Editing a nanobody against a DUF3347 domain-containing protein

Our target is a DUF3347 domain-containing protein from Flavobacterium: MKNLIIAFSLFFAVGASAQAKKQLTPAKATPKAAVVAAPKLTNLEKAQKNVADLNAFIPLSAEKQATFTELFTTKYKMLEGAGDSADRKQIISYQIARKIEASIDAESFEKIKSNETLFQKLTN

Our starting binder is a nanobody: EVQLVESGGGLVQPGGSLRLSCAASGYVSSIYEMGWYRQAPGKGREFVAAIDGVGNPDYADSVKGRFTISRDNSKNTVYLQMNSLRAEDTAVYYCAAATYYSIGSPYWGQGTQVTVSS

Predicted starting complex, target first:
Amino acid sequence: MKNLIIAFSLFFAVGASAQAKKQLTPAKATPKAAVVAAPKLTNLEKAQKNVADLNAFIPLSAEKQATFTELFTTKYKMLEGAGDSADRKQIISYQIARKIEASIDAESFEKIKSNETLFQKLTN
Amino acid sequence: EVQLVESGGGLVQPGGSLRLSCAASGYVSSIYEMGWYRQAPGKGREFVAAIDGVGNPDYADSVKGRFTISRDNSKNTVYLQMNSLRAEDTAVYYCAAATYYSIGSPYWGQGTQVTVSS
């Protein structure tokens, strides 16, 4: 029985990653020729992919989408801080699973956990 | 090893309050978060609240605004103040401690019964 969720005991303040008035670099180029090599995704862009995957599985209100965007952005920042440490990455994964559990109703969380492919994407 | 001892459960009327306590002993320096889960009859164990070593709390949506988790580091004890209790809060409440040395395998208390009934 694996009902216990990773404790969220990070020194990283949640919400410190919000940026107001941040302007994304506008896409100016006209892409007619060969596309350049795949660009490196920001933590926000990776988080937005996580939210899109989750929303496709269990539709989320706009408020919940914003909540999960912040949560997954923080996840990727924490993973950057973990470097190659398998133990720290495992703690982070467990902590993110608990944060998801706290942010949604229990029935929905059980559905997410039962979709192992999605659950792994959201917690890693 | 970490040992957890819960107290404070009981019978209370709807709208009432209870305060649960969980005292940790043993290798407490390895604990990075403590929290509460509950299990109602015939249901799985569900997350209620957790608090990390620096005092940041986290709550399940079903209890936000009604329950408050807090800690006393000098006693290695966490508390769950449960206000505005409802019949659906009836469950066995379990304390859990997450440690750096048993990631994914937290220590559990024995559980304390909370019953909300008119």
């Amino acid at each position: 029985m694996k009902n216990l969720i990773i404790a969220f005991s990070l020194f990283f303040a949640v919400g410190a990653s919000a940026q107001a008035k941040k302007q994304l670099t506008p896409a100016k180029a006209t892409p007619k020729a060969a596309v350049v090599a795949a660009p490196k995704l920001t933590n926000l862009e990776k988080a937005q992919k996580n939210v899109a995957d989750l929303n496709a599985f269990i539709p989320l209100s706009a408020e919940k989408q914003a909540t999960f965007t912040e949560l997954f952005t923080t996840k990727y920042k924490m993973l950057e801080g973990a470097g190659d440490s398998a133990d720290r990455k495992q703690i982070i994964s467990y902590q993110i699973a608990r944060k998801i559990e706290a942010s949604i109703d229990a029935e929905s969380f059980e559905k997410i956990k039962s979709n192992e492919t999605l659950f792994q994407k959201l917690t890693n | 090893e970490v040992q957890l001892v819960e107290s404070g459960g009981g019978l209370v009327q709807p709208g009432g309050s209870l305060r649960l306590s969980c005292a940790a002993s043993g290798y407490v320096s390895s604990i990075y978060e403590m929290g509460w889960y509950r299990q109602a009859p015939g249901k799985g164990r569900e997350f209620v609240a957790a608090i990390d070593g620096v005092g940041n709390p986290d709550y399940a949506d079903s209890v936000k605004g009604r329950f408050t988790i807090s800690r006393d580091n000098s006693k290695n004890t966490v508390y769950l103040q449960m206000n505005s209790l409802r019949a659906e809060d009836t469950a066995v409440y379990y304390c859990a401690a997450a440690t750096y040395y048993s990631i994914g395998s937290p220590y559990w208390g024995q559980g304390t019964q909370v019953t909300v009934s008119s």

The site we will look at is a helical surface of the target, mainly the stretch from Gln90 to Ala106, together with Lys64 and Phe119. Each chain is numbered sequentially, with no antibody numbering scheme. Every structure and binding effect here is predicted, and none is measured. In each round a script edits the running best, which at first is the starting nanobody, a design with no reliable placement on the target.

Round 1. We begin in the binder's CDR3, with isoleucine in place of Pro106, a residue with no contacts we can trust. When introduced into this binder, the edit is predicted to impair binding to the target. The variant has no dependable pose either, so contacts cannot explain the loss. Proline stays.

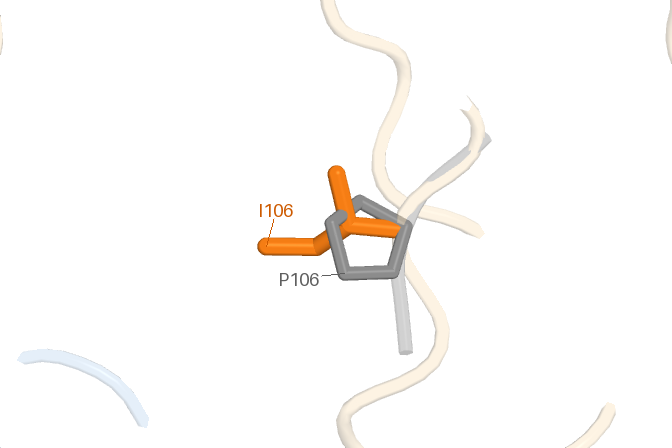
Isoleucine in place of binder Pro106, with the old binder laid onto the new pose, the old side chain gray and the new one orange; no target residue, otherwise shown in blue, is near enough to draw. Dashes in these pictures mark polar contacts in a single prediction; the text counts only contacts that most of the models share.

Round 2. Two edits come together in CDR1: asparagine in place of Tyr32 and proline in place of Glu33. Neither old residue has a known partner. Within the binder, this double change decreases its predicted affinity for the target. The placement remains uncertain, and we cannot divide the effect between the edits. Both are dropped.

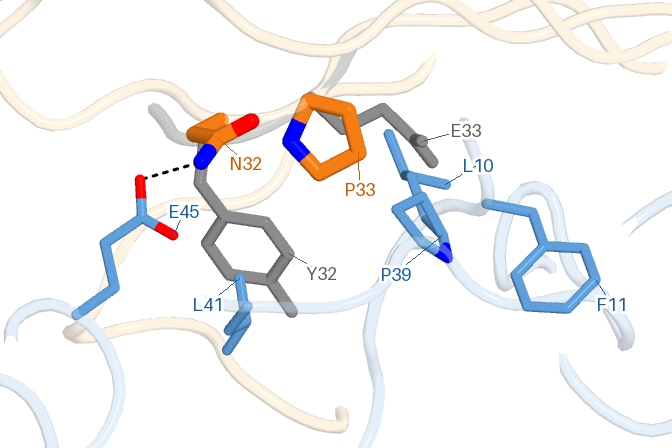
Asparagine in place of binder Tyr32 and proline in place of Glu33, with the old binder laid onto the new pose near target Leu10, Phe11, Pro39, Leu41 and Glu45.

Round 3. Now we put phenylalanine in place of Tyr32, whose contacts are still undefined. It is the Phe32 variant whose binding we assess, and that binding is predicted to be stronger than that of the running best. A credible pose appears, with the ring resting against the target's Ile91, Tyr94 and Gln95. Only a hydroxyl has been removed, which suggests that this largely greasy patch prefers a ring with no polar tip to satisfy. Phe32 goes forward.

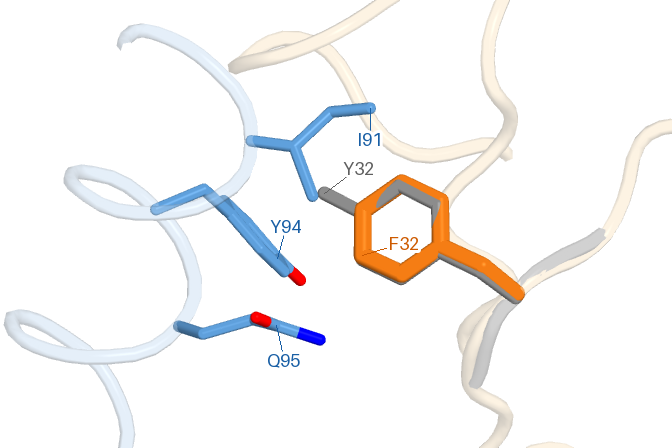
Phenylalanine in place of binder Tyr32, with the old binder laid onto the new pose beside target Ile91, Tyr94 and Gln95.

Round 4. Here we have threonine in place of Tyr59 in CDR2 and tryptophan in place of Gly104 in CDR3. The tyrosine only grazes the target's Ala102, and the glycine only grazes its Tyr94. Introduced together, these edits greatly improve predicted binding. Thr59 still just brushes Ala102, while Trp104 spreads over the target's Ser93, Tyr94, Ala97 and Phe119. The pose shifts: binder Tyr37 gains a hydrogen bond to target Arg98, and binder Ile103 settles against Tyr94. Binder Glu33 and Asp58 lose their packing against Arg98, and Asp58 also loses its salt bridge to it. The broad indole ring is a plausible source of the gain, though this round alone cannot separate the edits. We keep both.

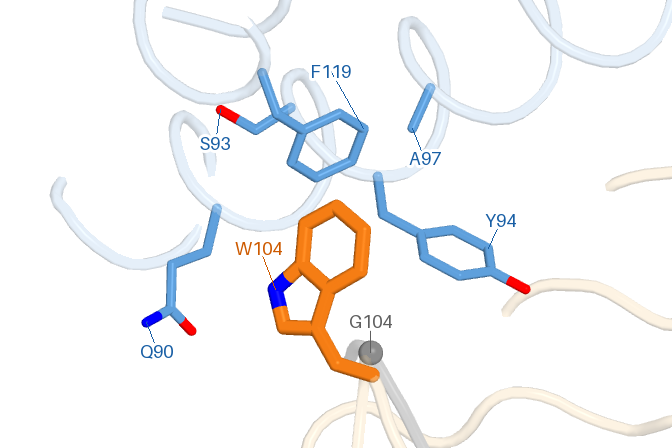
Tryptophan in place of binder Gly104, with target Gln90, Ser93, Tyr94, Ala97 and Phe119.

Round 5. Next is tyrosine in place of Glu33, the CDR1 residue that forms a salt bridge with the target's Arg98. The change sharply decreases the binder's modelled affinity, and the nanobody no longer has a reliable pose. Tyrosine is bulkier and uncharged, so it probably cannot stand in for a carboxylate paired with arginine. Glu33 stays.

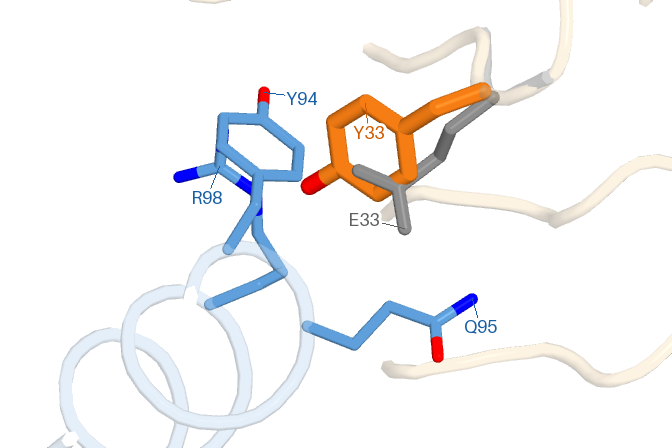
Tyrosine in place of binder Glu33, with the variant laid onto the earlier pose beside target Tyr94, Gln95 and Arg98.

Round 6. We return to tyrosine in place of Phe32, which currently lies against the target's Ile91 and Tyr94. Binding of this variant is computed to be far weaker than that of the running best. The nanobody adopts a different pose, with Tyr32 against the target's Lys77 and Met78. This agrees with round 3: the hydroxyl seems poorly accommodated at the Ile91 patch, even with Trp104 present. We retain phenylalanine.

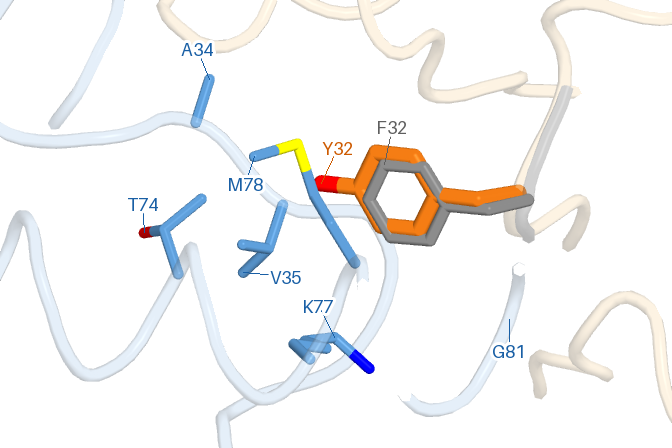
Tyrosine in place of binder Phe32, with the old binder laid onto the new pose near target Ala34, Val35, Thr74, Lys77, Met78 and Gly81.

Round 7. This round pairs aspartate in place of Thr59 with valine in place of Ile103. The threonine lightly touches target Ala102, and the isoleucine sits against target Gln90, Ile91 and Tyr94. In this binder, the pair has essentially no effect on predicted binding. Asp59 remains at the fringe, Val103 keeps the isoleucine's partners, and binder Trp104 adds contact with Gln90. Both positions appear to have some latitude, although opposing effects could be cancelling. The running best is unchanged.

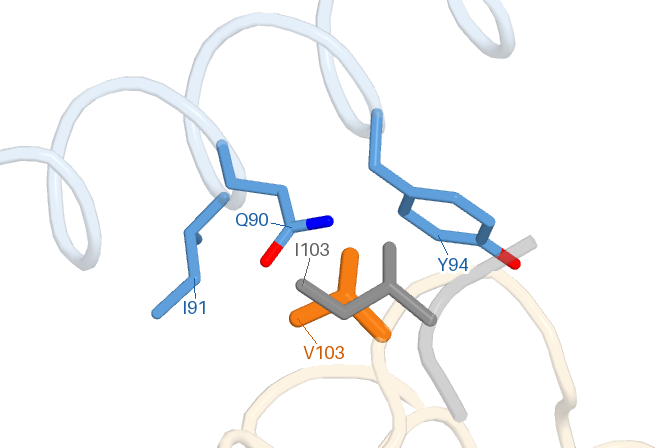
Valine in place of binder Ile103, with target Gln90, Ile91 and Tyr94.

Round 8. Now we try valine in place of Ala50 in CDR2 and lysine in place of Ile103. The alanine fits against the target's Arg98, and the isoleucine against its Gln90, Ile91 and Tyr94. Together the changes decrease the binder's expected affinity. Lys103 keeps the same neighbours and binder Tyr100 gains contact with Ile91, but Val50 hardly reaches Arg98. That arginine also loses its salt bridge with binder Glu33 and its packing with binder Phe47. The branched valine may disturb the arginine's surroundings, or the lysine's charge may suit a greasy patch poorly; we cannot tell which. Neither edit is kept.

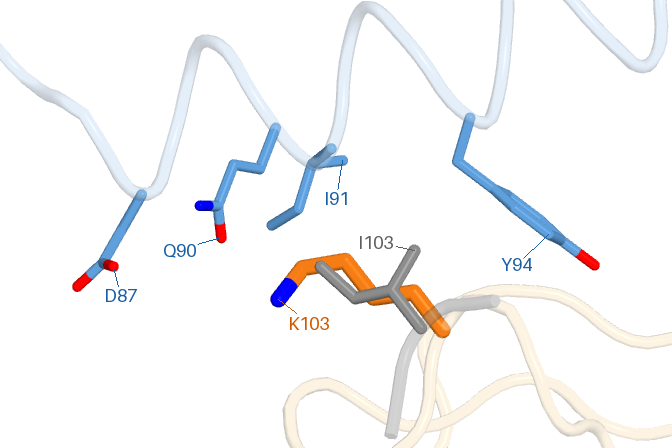
Lysine in place of binder Ile103, with target Asp87, Gln90, Ile91 and Tyr94.

Round 9. In CDR2 we put glutamate in place of Asp58, which at this stage forms a salt bridge with the target's Lys99. For the Glu58 variant, predicted binding is stronger than that of the running best. The salt bridge survives, and the longer side chain also lies along target Arg98, Lys99 and Ala102. Elsewhere, binder Glu33 now rests on Tyr94 and hydrogen bonds to it, and binder Glu46 meets target Ala106. The extra methylene probably lets the acid keep its charged partner while seating more closely on the helix. Glu58 goes forward.

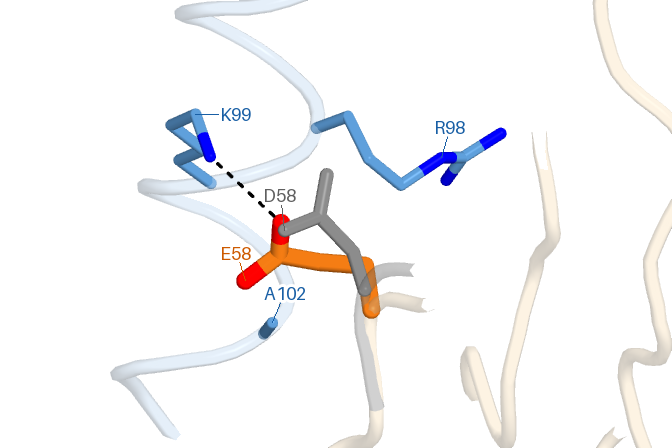
Glutamate in place of binder Asp58, with target Arg98, Lys99 and Ala102.

Round 10. We turn to isoleucine in place of Glu33. The glutamate now has packing and a hydrogen bond with target Tyr94, besides its salt bridge to Arg98. When introduced into this binder, isoleucine is predicted to impair binding severely, and no trustworthy pose remains. A hydrocarbon side chain can offer packing, but neither polar interaction, which is the likely problem. We keep glutamate.

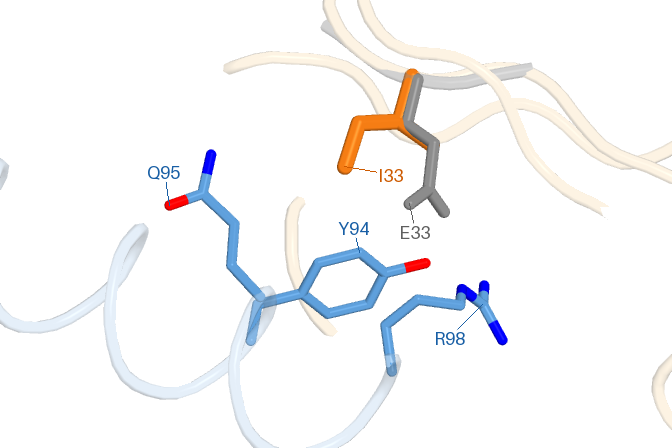
Isoleucine in place of binder Glu33, with the variant laid onto the earlier pose beside target Tyr94, Gln95 and Arg98.

Round 11. The edit here is glutamate in place of the binder's Ala98, a CDR3 residue that sits against the target's Tyr94. This change greatly decreases computed affinity. The nanobody takes up another pose, in which the new glutamate just skims target Asn3. A long, charged side chain presumably does not fit where a methyl group met the tyrosine, though size and charge are not separated here. Alanine stays.

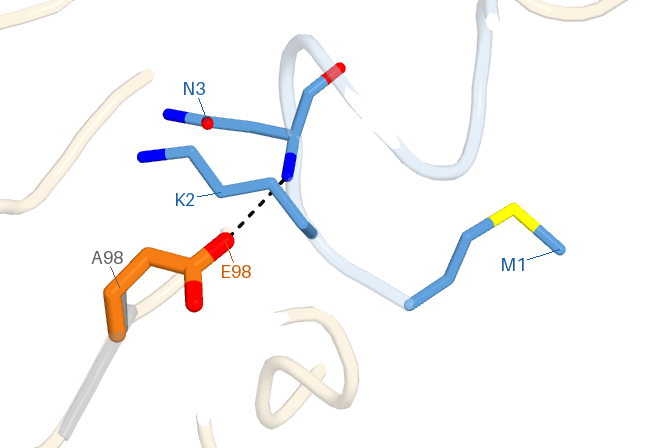
Glutamate in place of binder Ala98, with the old binder laid onto the new pose near target Met1, Lys2 and Asn3.

Round 12. Consider tyrosine in place of Trp104, whose ring covers the target's Ser93, Tyr94, Ala97 and Phe119. Binding of the Tyr104 variant is modelled as weaker than that of the running best. The tyrosine lies against target Gln90 instead, and binder Tyr37 loses its packing with target Glu101. Being aromatic is apparently not enough, since the smaller ring leaves the indole's patch uncovered. We retain tryptophan.

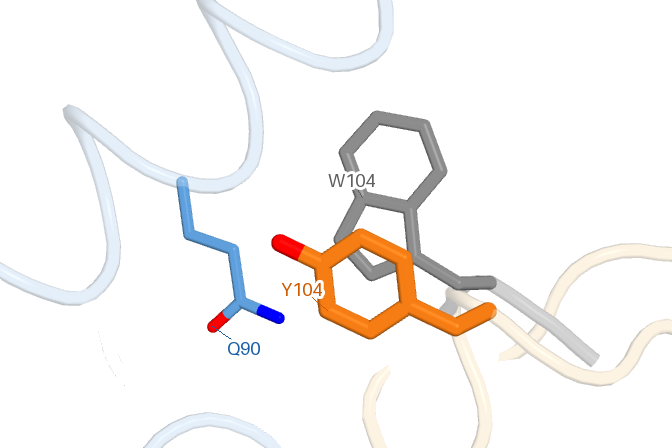
Tyrosine in place of binder Trp104, with the old binder laid onto the new pose beside target Gln90.

Round 13. At the same position, facing that same patch, we put glycine in place of Trp104. In this binder, the edit heavily impairs predicted binding. Glycine makes only a glancing contact with target Tyr94, and the pose shifts. Binder Asp61 gains contact with target Ser103, but Glu33 loses its hydrogen bond and packing with Tyr94, and Glu58 its packing with Arg98. Because Thr59 is still present, this isolates the tryptophan and supports it as the main contributor in round 4. The order of tryptophan, tyrosine and glycine suggests that ring area matters here. Trp104 stays.

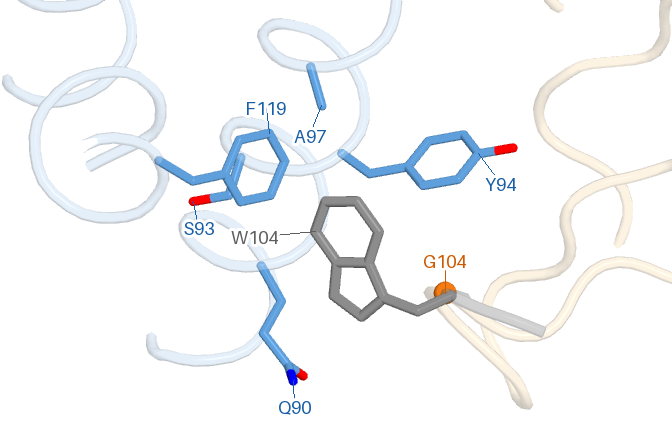
Glycine in place of binder Trp104, with target Gln90, Ser93, Tyr94, Ala97 and Phe119.

Round 14. Next comes threonine in place of Glu33, the partner of target Tyr94 and Arg98. The change markedly decreases the binder's expected affinity, a large loss that again leaves no dependable pose. Threonine can form hydrogen bonds, but it is short and neutral. With aromatic, aliphatic and small polar replacements all faring alike, we infer that this position needs glutamate's charge, probably along with its reach. Glu33 remains.

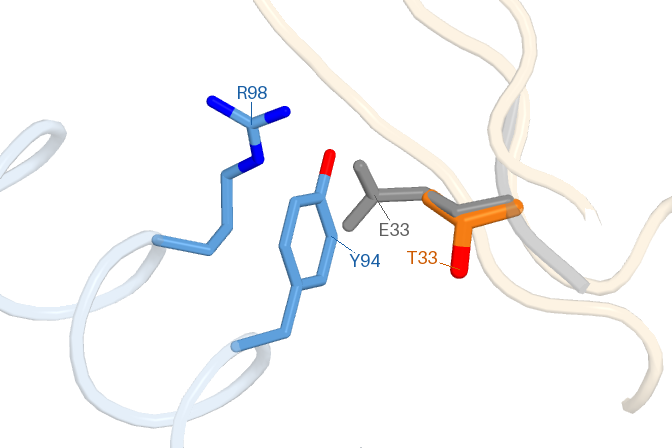
Threonine in place of binder Glu33, with the variant laid onto the earlier pose beside target Tyr94 and Arg98.

Round 15. We put leucine in place of Ile103, which rests on the target's Gln90, Ile91 and Tyr94. It is the Leu103 variant we assess, and its binding is predicted to be stronger than that of the running best. Leucine has the same partners, while binder Glu58 gives up its packing with target Lys99 and Ala102 but keeps its salt bridge. These contacts do not explain the gain. Branching one carbon farther from the backbone may simply fit the surface better. We keep leucine.

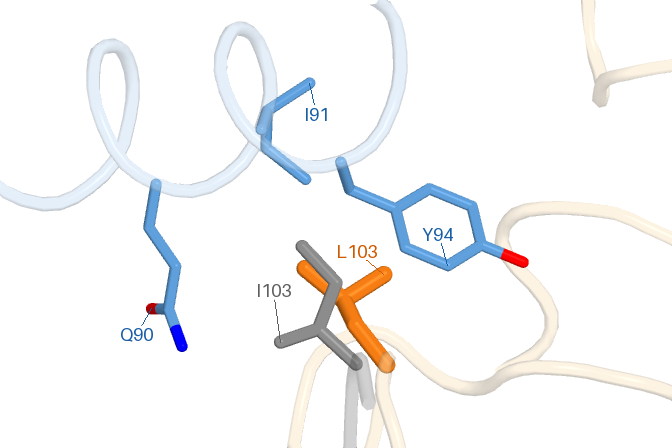
Leucine in place of binder Ile103, with target Gln90, Ile91 and Tyr94.

The overall best design carries Phe32, Glu58, Thr59, Leu103 and Trp104. It has a confidently modelled interface and is predicted to bind far better than the starting nanobody.

Its sequence is: EVQLVESGGGLVQPGGSLRLSCAASGYVSSIFEMGWYRQAPGKGREFVAAIDGVGNPETADSVKGRFTISRDNSKNTVYLQMNSLRAEDTAVYYCAAATYYSLWSPYWGQGTQVTVSS

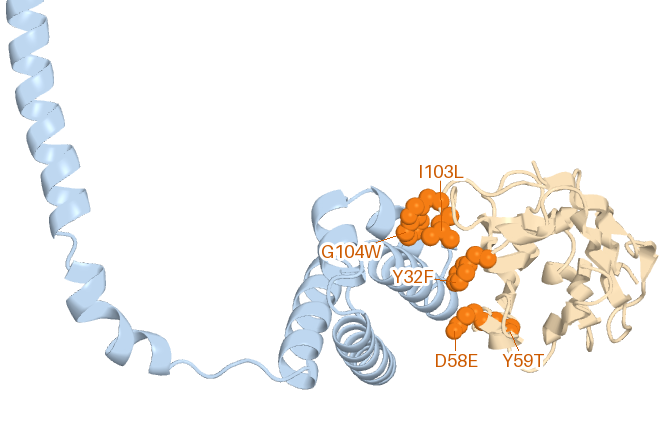
The whole final complex, with the target pale blue, the binder pale orange and the side chains that differ from the start as orange spheres.

So what does this target want? Around its Ile91 and Tyr94, the predictions favor nonpolar cover: phenylalanine at binder position 32, leucine at 103, and tryptophan at 104 reaching across to target Ala97 and Phe119. At its Arg98 and Lys99, they favor acids with reach, above all binder Glu33, and glutamate over aspartate at 58. Binder Tyr37, Phe47 and Ala50 also surround Arg98, and binder Asp61 forms a salt bridge with target Lys64 and a backbone hydrogen bond with Ala102, although none of these was edited alone. Binder position 59 appears peripheral.

On the binder, the predictions argue against tyrosine at 32, a neutral residue at 33, glutamate for the small Ala98, shrinking Trp104, and combining Val50 with Lys103. What they favor is a close nonpolar fit around the target's Tyr94, with glutamates placed to meet the positive charges just along the helix.